Scientist: The target is thioredoxin from an unclassified Hydrogenobaculum: MFKDMIEVTDKDIYQKVMASDTPAILIVTSPDNPRNQEFYEAIAKYIKLYGDKIGFYYLDTTKNDSQQDFGLWAEPSILCFAETMEMDRYENPPTDEQLQASINRMLRIK

The starting binder is a nanobody: QVQLVESGGGLVQAGGSLRLSCAASGSIDNILNIGWYRQAPGKQRELVAAIRGDDRINYADSVKGRFTLSRDNAKNTVYLQMNSLKPEDTAVYYCNVFDERFYWGQGTQVTVSS

Predicted complex (target, then binder):
Amino acid sequence: MFKDMIEVTDKDIYQKVMASDTPAILIVTSPDNPRNQEFYEAIAKYIKLYGDKIGFYYLDTTKNDSQQDFGLWAEPSILCFAETMEMDRYENPPTDEQLQASINRMLRIK
Amino acid sequence: QVQLVESGGGLVQAGGSLRLSCAASGSIDNILNIGWYRQAPGKQRELVAAIRGDDRINYADSVKGRFTLSRDNAKNTVYLQMNSLKPEDTAVYYCNVFDERFYWGQGTQVTVSS
Repeated sequence: MFKDMIEVTDKDIYQKVMASDTPAILIVTSPDNPRNQEFYEAIAKYIKLYGDKIGFYYLDTTKNDSQQDFGLWAEPSILCFAETMEMDRYENPPTDEQLQASINRMLRIK
Repeated sequence: QVQLVESGGGLVQAGGSLRLSCAASGSIDNILNIGWYRQAPGKQRELVAAIRGDDRINYADSVKGRFTLSRDNAKNTVYLQMNSLKPEDTAVYYCNVFDERFYWGQGTQVTVSS
């Protein structure tokens, strides 16, 4: 679905996005969602800039149920995690200013 | 199984204070995170404050300086002291525990009148 992101599933999502000391950005979507490209483009440069400090993951809602724990209103959604907490969420592609602010918060929680 | 009991919600005038509590019962030997999220009508659920197993505390920017999270490890209880309340703080507040699984309370309503 997103070639430079890591797929998570019901079996490992919480270990990777919640229990890890590494902050995480998660896209929750399905393969055929027409907005997938637009959401990916909003984060693509940040994968290159922060890929060694932040884990970038996706969850396929056609194969998993864990998305129900997040109470999402829309698909795709972007969730930002740090320090075993959800820090931010986006139901529309974030602007650069929004996503940079989220990343700054994620990297400052220690 | 873990059970979460929230209390302390209610109606308060702007500028007032409330103290929420969340008591966790059951087998909770390895809590990785415990805290509070809130959801206002028509809005998504958002983090308010949470404490890690190593006692590090994190607050949402919107509540910093006004809300204080504390923990009583002997009682497996967290408290959210909410001061200088604003109408924008009106929401259902949910206690949340992460211990390899999410556990959610039923929620407690906080209403801040202008």

Where do they meet?

Colleague: The site spans the target's helical residues Y14, M18, A19, D69 and F70, a loop and strand from E83 to R89, and terminal I109 and K110. Numbering is sequential along each chain, with no antibody scheme. None of these binders has been made or tested, so all structures and binding effects are predictions.

Scientist: What does F102T do, in the binder's CDR3 loop?

Colleague: It is expected to help greatly, and gives us the working design. Threonine keeps phenylalanine's contacts with target Y14, M18, D69 and F70, and its backbone adds a hydrogen bond to Y14. Binder F98 also gains target A19 and T84, so the smaller residue may let the loop settle closer.

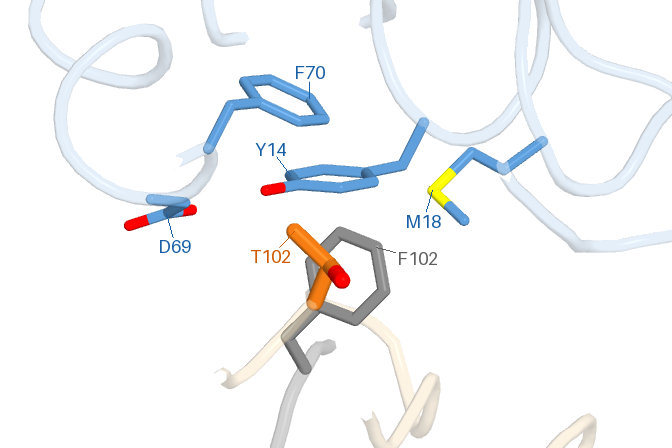
F102T beside target Y14, M18, D69 and F70, with the old side chain gray, the new one orange and target residues blue. Throughout, dashed lines are the polar contacts of just the one model drawn; the text goes by what most predictions agree on, which may be fewer bonds.

Scientist: And F98L+T102K, in the same loop?

Colleague: That ranks far worse. K102 forms a salt bridge with target E86, but both changed positions lose target Y14, as does binder R101. The charge pair may not repay that loss, though neither change can be blamed alone.

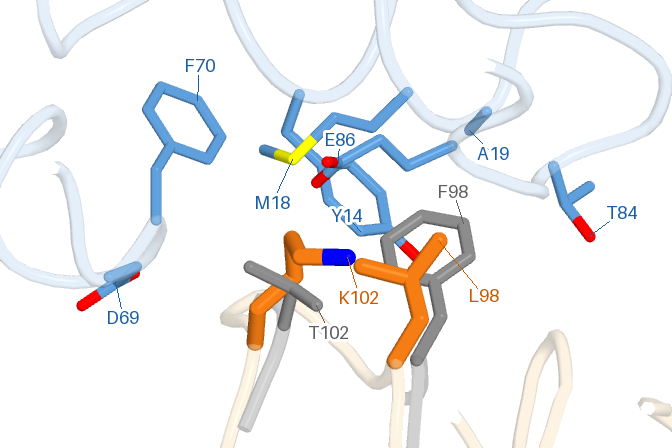
F98L+T102K among target Y14, M18, D69, F70, T84 and E86.

Scientist: What about N33S+F98L+E100R, across CDR1 and CDR3?

Colleague: It comes out ahead and becomes the working design. S33 hydrogen-bonds to the backbone of target T84, and neighboring binder L32 now rests against T84 too. L98 gives up target A19 but keeps Y14, M18 and T84, a largely nonpolar patch suited to leucine. Binder position 100 only grazes Y14 either way. The gain belongs to the set.

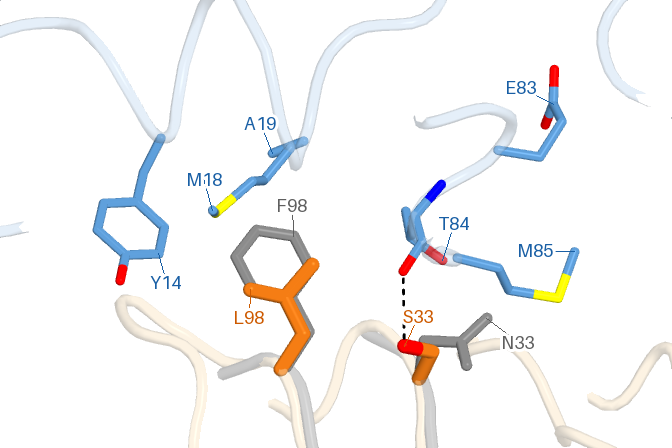
N33S and F98L with target Y14, M18, A19 and T84.

Scientist: How does S33L+N58F+T102L fare?

Colleague: It is a much poorer predicted binder, with no reliable placement on the target. Three polar side chains turn hydrophobic, at target T84, M85 and F70 respectively. Crowding or the loss of serine's hydrogen bond could be responsible.

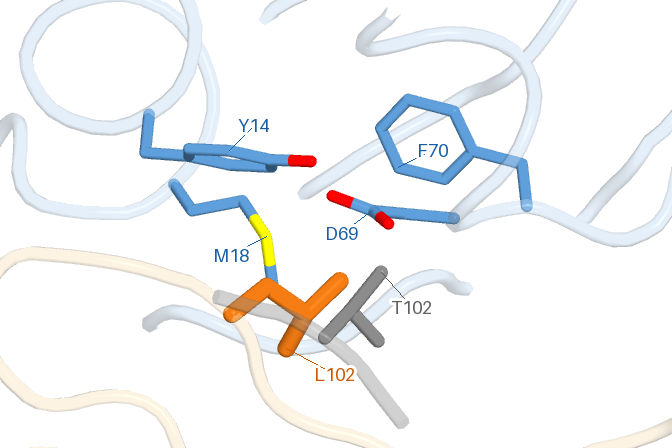
T102L near target Y14, M18, D69 and F70.

Scientist: And L32N+R52W+R101W, one change in each CDR?

Colleague: By the model, it is far less likely to bind, and its position is uncertain. The two arginines form salt bridges with target E83 and D69 in the working design. Tryptophan cannot replace those, which plausibly contributes, and asparagine offers target T84 less nonpolar surface than leucine.

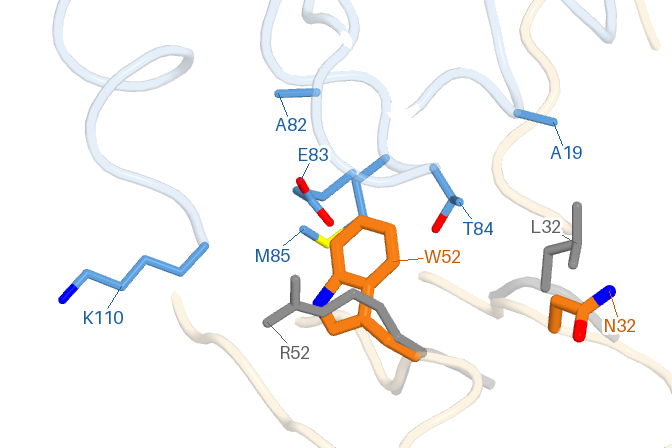
R52W and L32N laid onto the earlier design's pose, near target E83, T84, M85 and K110.

Scientist: What does D99A do in CDR3?

Colleague: It ranks about level, so the working design stays. Aspartate has no stable partner, and alanine only brushes target Y14 and M18. Binder L32 gains target M18, while binder R52 and R56 lose their hydrogen bonds to target K110, perhaps an even trade.

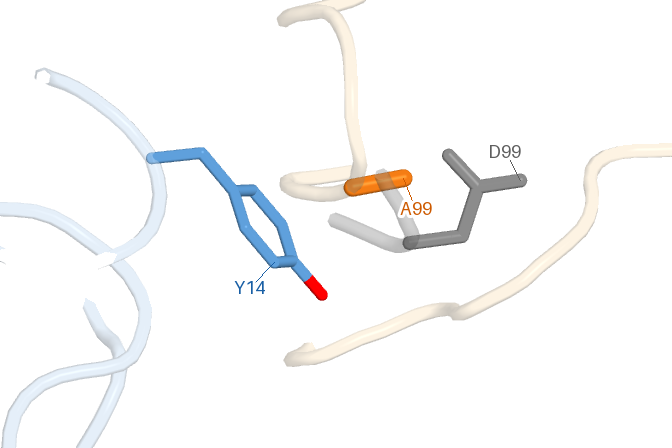
D99A beside target Y14.

Scientist: What happens with L32Y+R56H+L98I?

Colleague: It falls far behind, without a dependable binding geometry. Both leucines lie against target T84, so a larger ring or a shifted branch might fit badly. Histidine may also be too short to reach target K110 as arginine does.

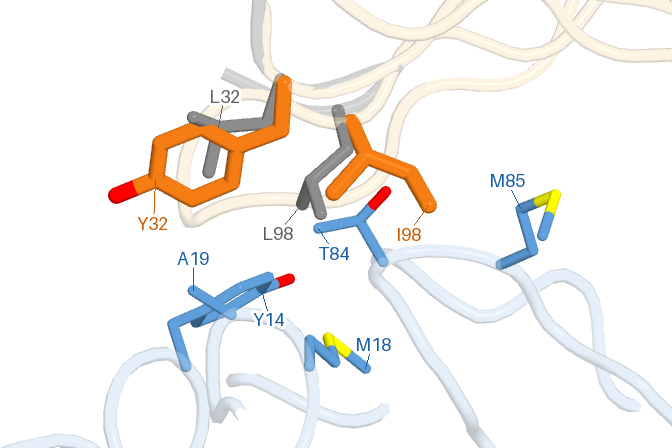
L32Y and L98I overlaid on the earlier design's pose, with target Y14, M18 and T84.

Scientist: And N30G, in CDR1?

Colleague: That is expected to hurt. Neither residue holds a steady contact. Elsewhere, binder L98 trades target Y14 for F81 and binder T102 loses target F70, although other contacts form. Glycine's flexibility may act indirectly, but the contacts give no clear cause.

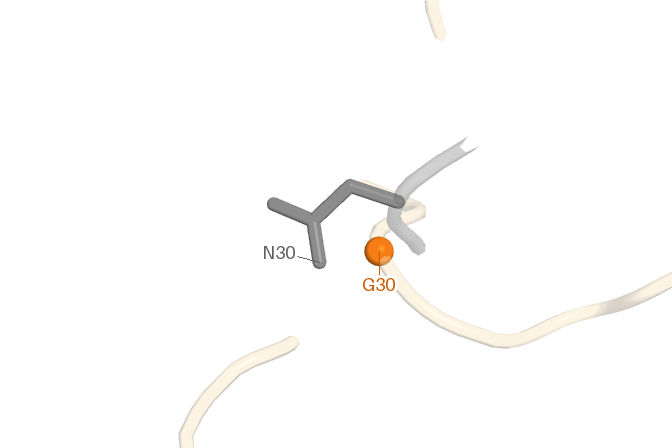
N30G, with no target residue close enough to draw.

Scientist: How about a round with S33T+R52K?

Colleague: It ranks worse. Lysine keeps the salt bridge to target E83 but lacks arginine's contacts with target M85 and K110. T33 still hydrogen-bonds to target T84, while binder L32 loses its backbone bond there. Preserving a charge and a hydroxyl seems insufficient when the shapes differ.

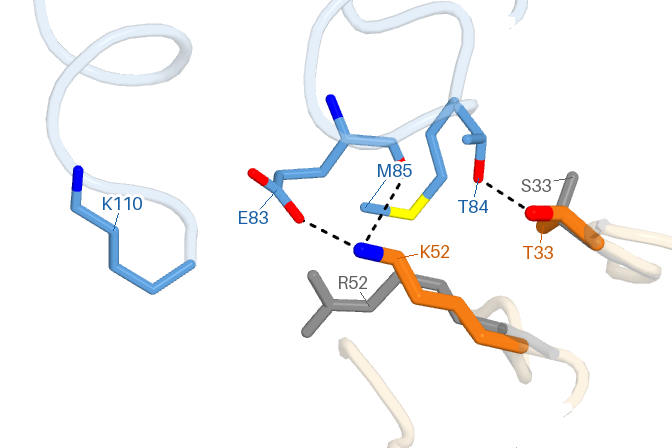
S33T+R52K with target E83, T84, M85 and K110.

Scientist: What of L32Q+R52H+T102H?

Colleague: Binding is far less likely in the model, which cannot place this variant with confidence. A mostly neutral histidine would poorly replace the arginine paired with target E83, but the changes facing target T84 and F70 could matter as much.

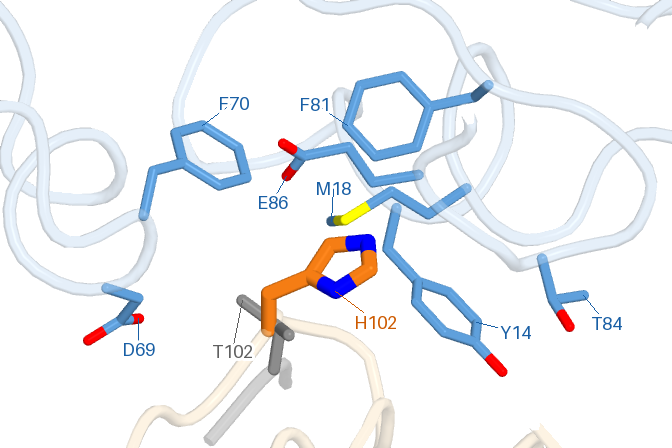
T102H among target Y14, M18, D69, F70 and E86.

Scientist: And T102S by itself?

Colleague: It comes out behind. Serine still touches target D69 and F70 but loses both the packing and the backbone hydrogen bond with Y14. Binder L98 also loses target Y14 and T84. Serine keeps the hydroxyl, so threonine's methyl group probably helps seat the loop.

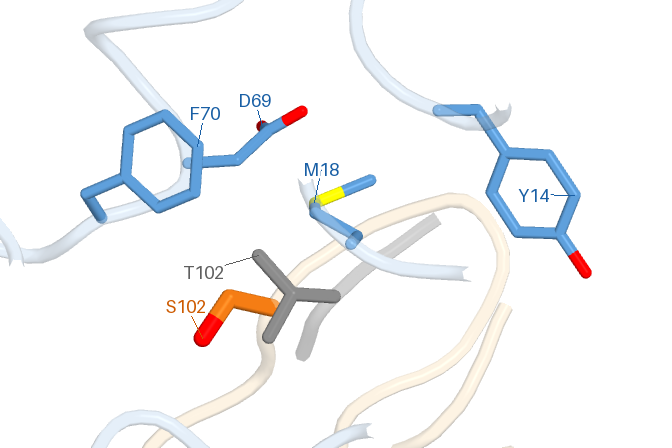
T102S beside target Y14, M18, D69 and F70.

Scientist: What does I34R+R56K+T102A give?

Colleague: A far poorer predicted binder. A102 retains only target D69, losing Y14 and F70, although K56 gains a salt bridge to target E83. Binder position 34 has no steady target contact either way. It usually points into a nanobody's core, where arginine could disturb the fold.

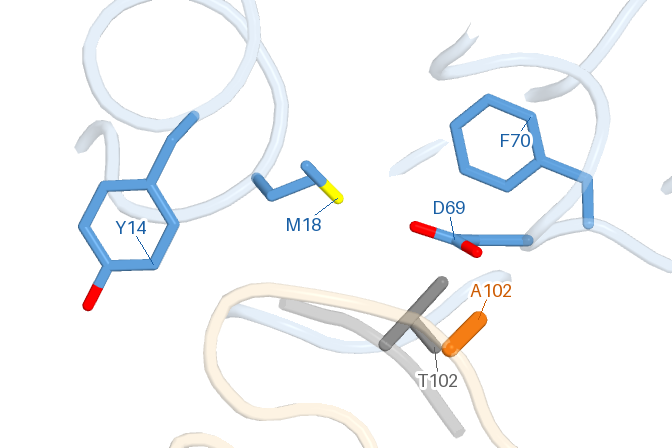
T102A with target Y14, M18, D69 and F70.

Scientist: And D55G+R56K, both in CDR2?

Colleague: The pair is expected to hurt badly. The hydrogen bond from binder position 56 moves from the backbone of target K110 to that of I109, and binder L98 loses target Y14. Neither D55 nor G55 engages the target steadily. These modest shifts do not explain so large a drop.

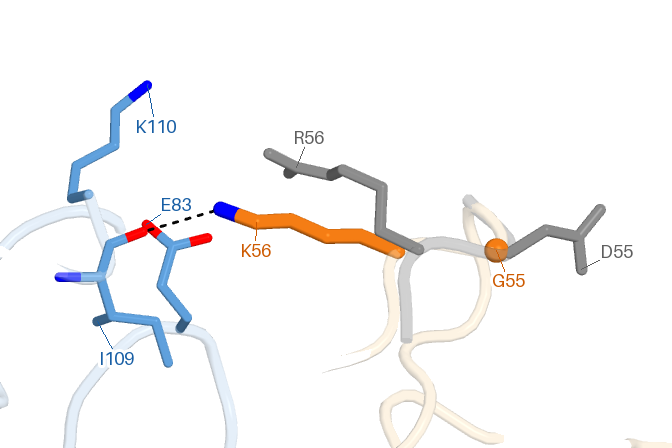
D55G+R56K near target E83, I109 and K110.

Scientist: How does L98F+R100G+T102N do in CDR3?

Colleague: It ranks much worse, and no trustworthy complex emerges. Phenylalanine at 98 is accommodated in earlier designs, so its size alone is an unlikely cause. Glycine may loosen the loop, and asparagine may fit poorly against target Y14 and F70.

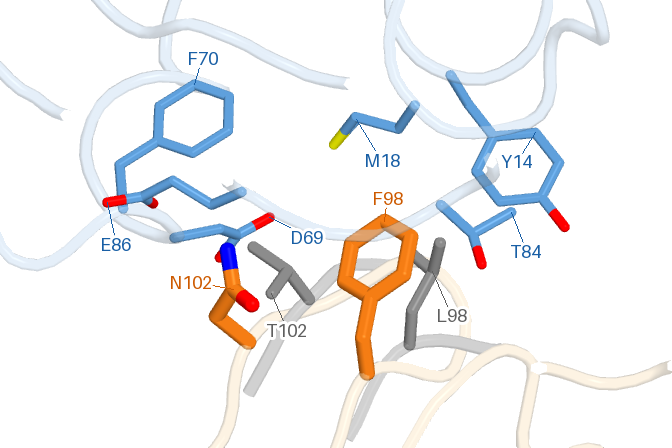
L98F and T102N among target Y14, M18, D69, F70 and T84.

Scientist: And A50L+R100G+T102V?

Colleague: This lands far behind in the prediction, again with uncertain placement. Leucine adds bulk where alanine meets target M85, glycine adds flexibility, and valine keeps threonine's shape without its hydroxyl. Their effects cannot be separated, so this does not prove the hydroxyl essential.

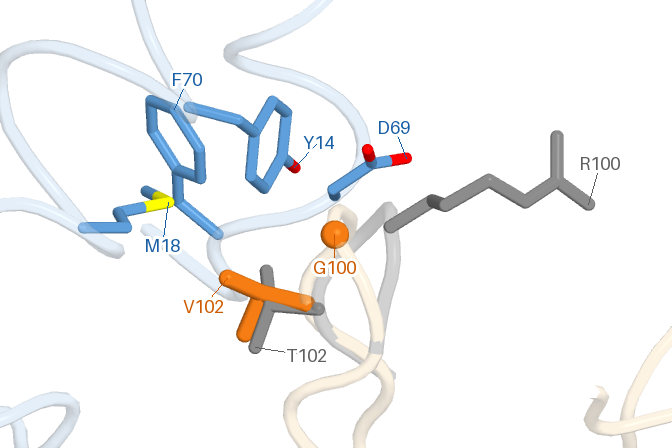
T102V and R100G laid onto the earlier design's pose, beside target Y14, M18, D69 and F70.

Scientist: What about L98V alone?

Colleague: It makes a much poorer predicted binder. Leucine lies against target Y14, M18 and T84, whereas valine scarcely reaches T84. Both are hydrophobic, so the patch appears to require length as well.

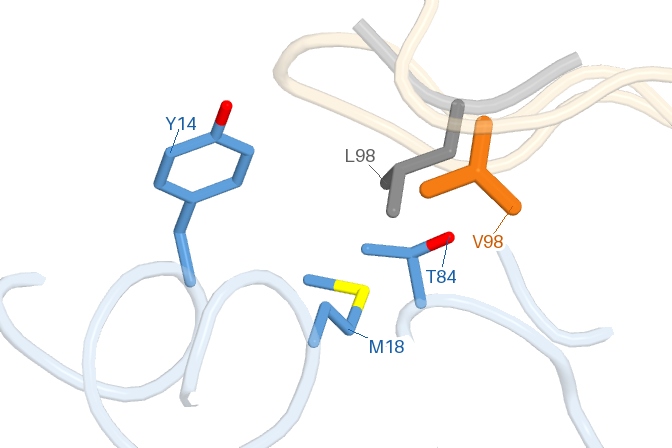
L98V with target Y14, M18 and T84.

Scientist: And N30G+D99A together?

Colleague: The pair ranks better and is carried into the working design. The backbone of G30 now hydrogen-bonds to target Y14, and A99 brushes Y14 and M18, where neither original residue has a steady contact. Binder L32 gains target M18, and binder L98 exchanges target Y14 for F81 and M85. Singly, N30G ranks worse and D99A level, so the benefit depends on the combination, perhaps because the two loops adjust together.

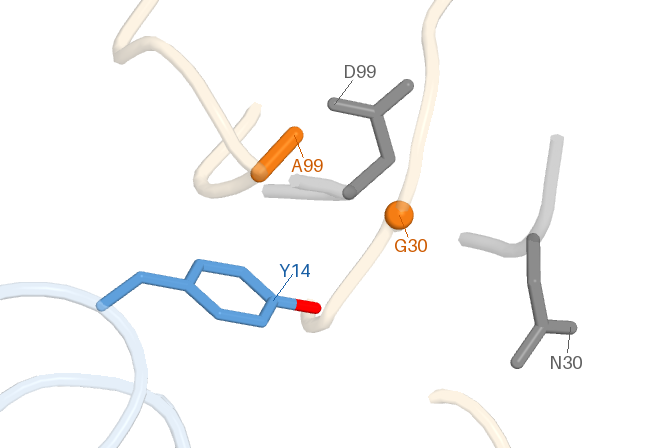
N30G+D99A beside target Y14.

Scientist: Which design is best overall?

Colleague: That one, carrying N30G+N33S+F98L+D99A+E100R+F102T. It ranks far better than the start and has a confidently predicted interface: QVQLVESGGGLVQAGGSLRLSCAASGSIDGILSIGWYRQAPGKQRELVAAIRGDDRINYADSVKGRFTLSRDNAKNTVYLQMNSLKPEDTAVYYCNVLARRTYWGQGTQVTVSS

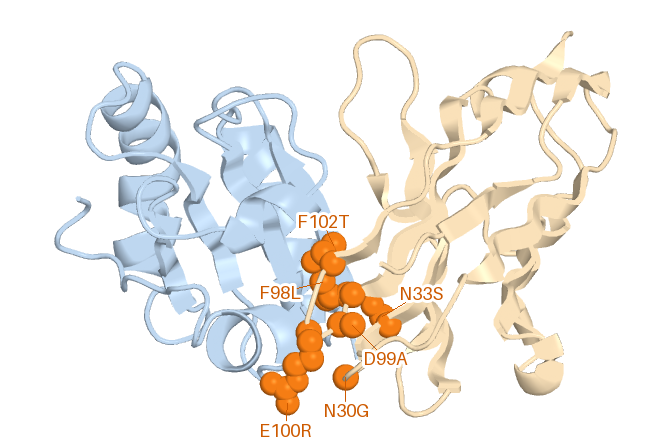
The final complex, with the target pale blue, the binder pale orange and side chains that differ from the start as orange spheres.

Scientist: So what does this target want from a binder?

Colleague: The predictions favor a hydrophobic center, with binder L98 reaching target M18, F81, T84 and M85, and binder L32 covering target Y14, M18, A19 and T84. At binder position 102, against target D69 and F70, they prefer compact threonine to phenylalanine or serine.

Around that center, the favored design uses hydrogen bonds to the target backbone, from binder S33 to T84, Y37 to E86 and W104 to F70. Its arginines meet acidic target residues, R52 and R56 at E83 and R101 at D69. Small residues at binder positions 30 and 99 are favored as a pair.

The clearest things to avoid are shortening L98 to valine, trimming T102 to serine and introducing G30 without A99. Every variant replacing L32, R52 or R56 also ranks worse, though always alongside other changes, so the case for keeping each is less direct.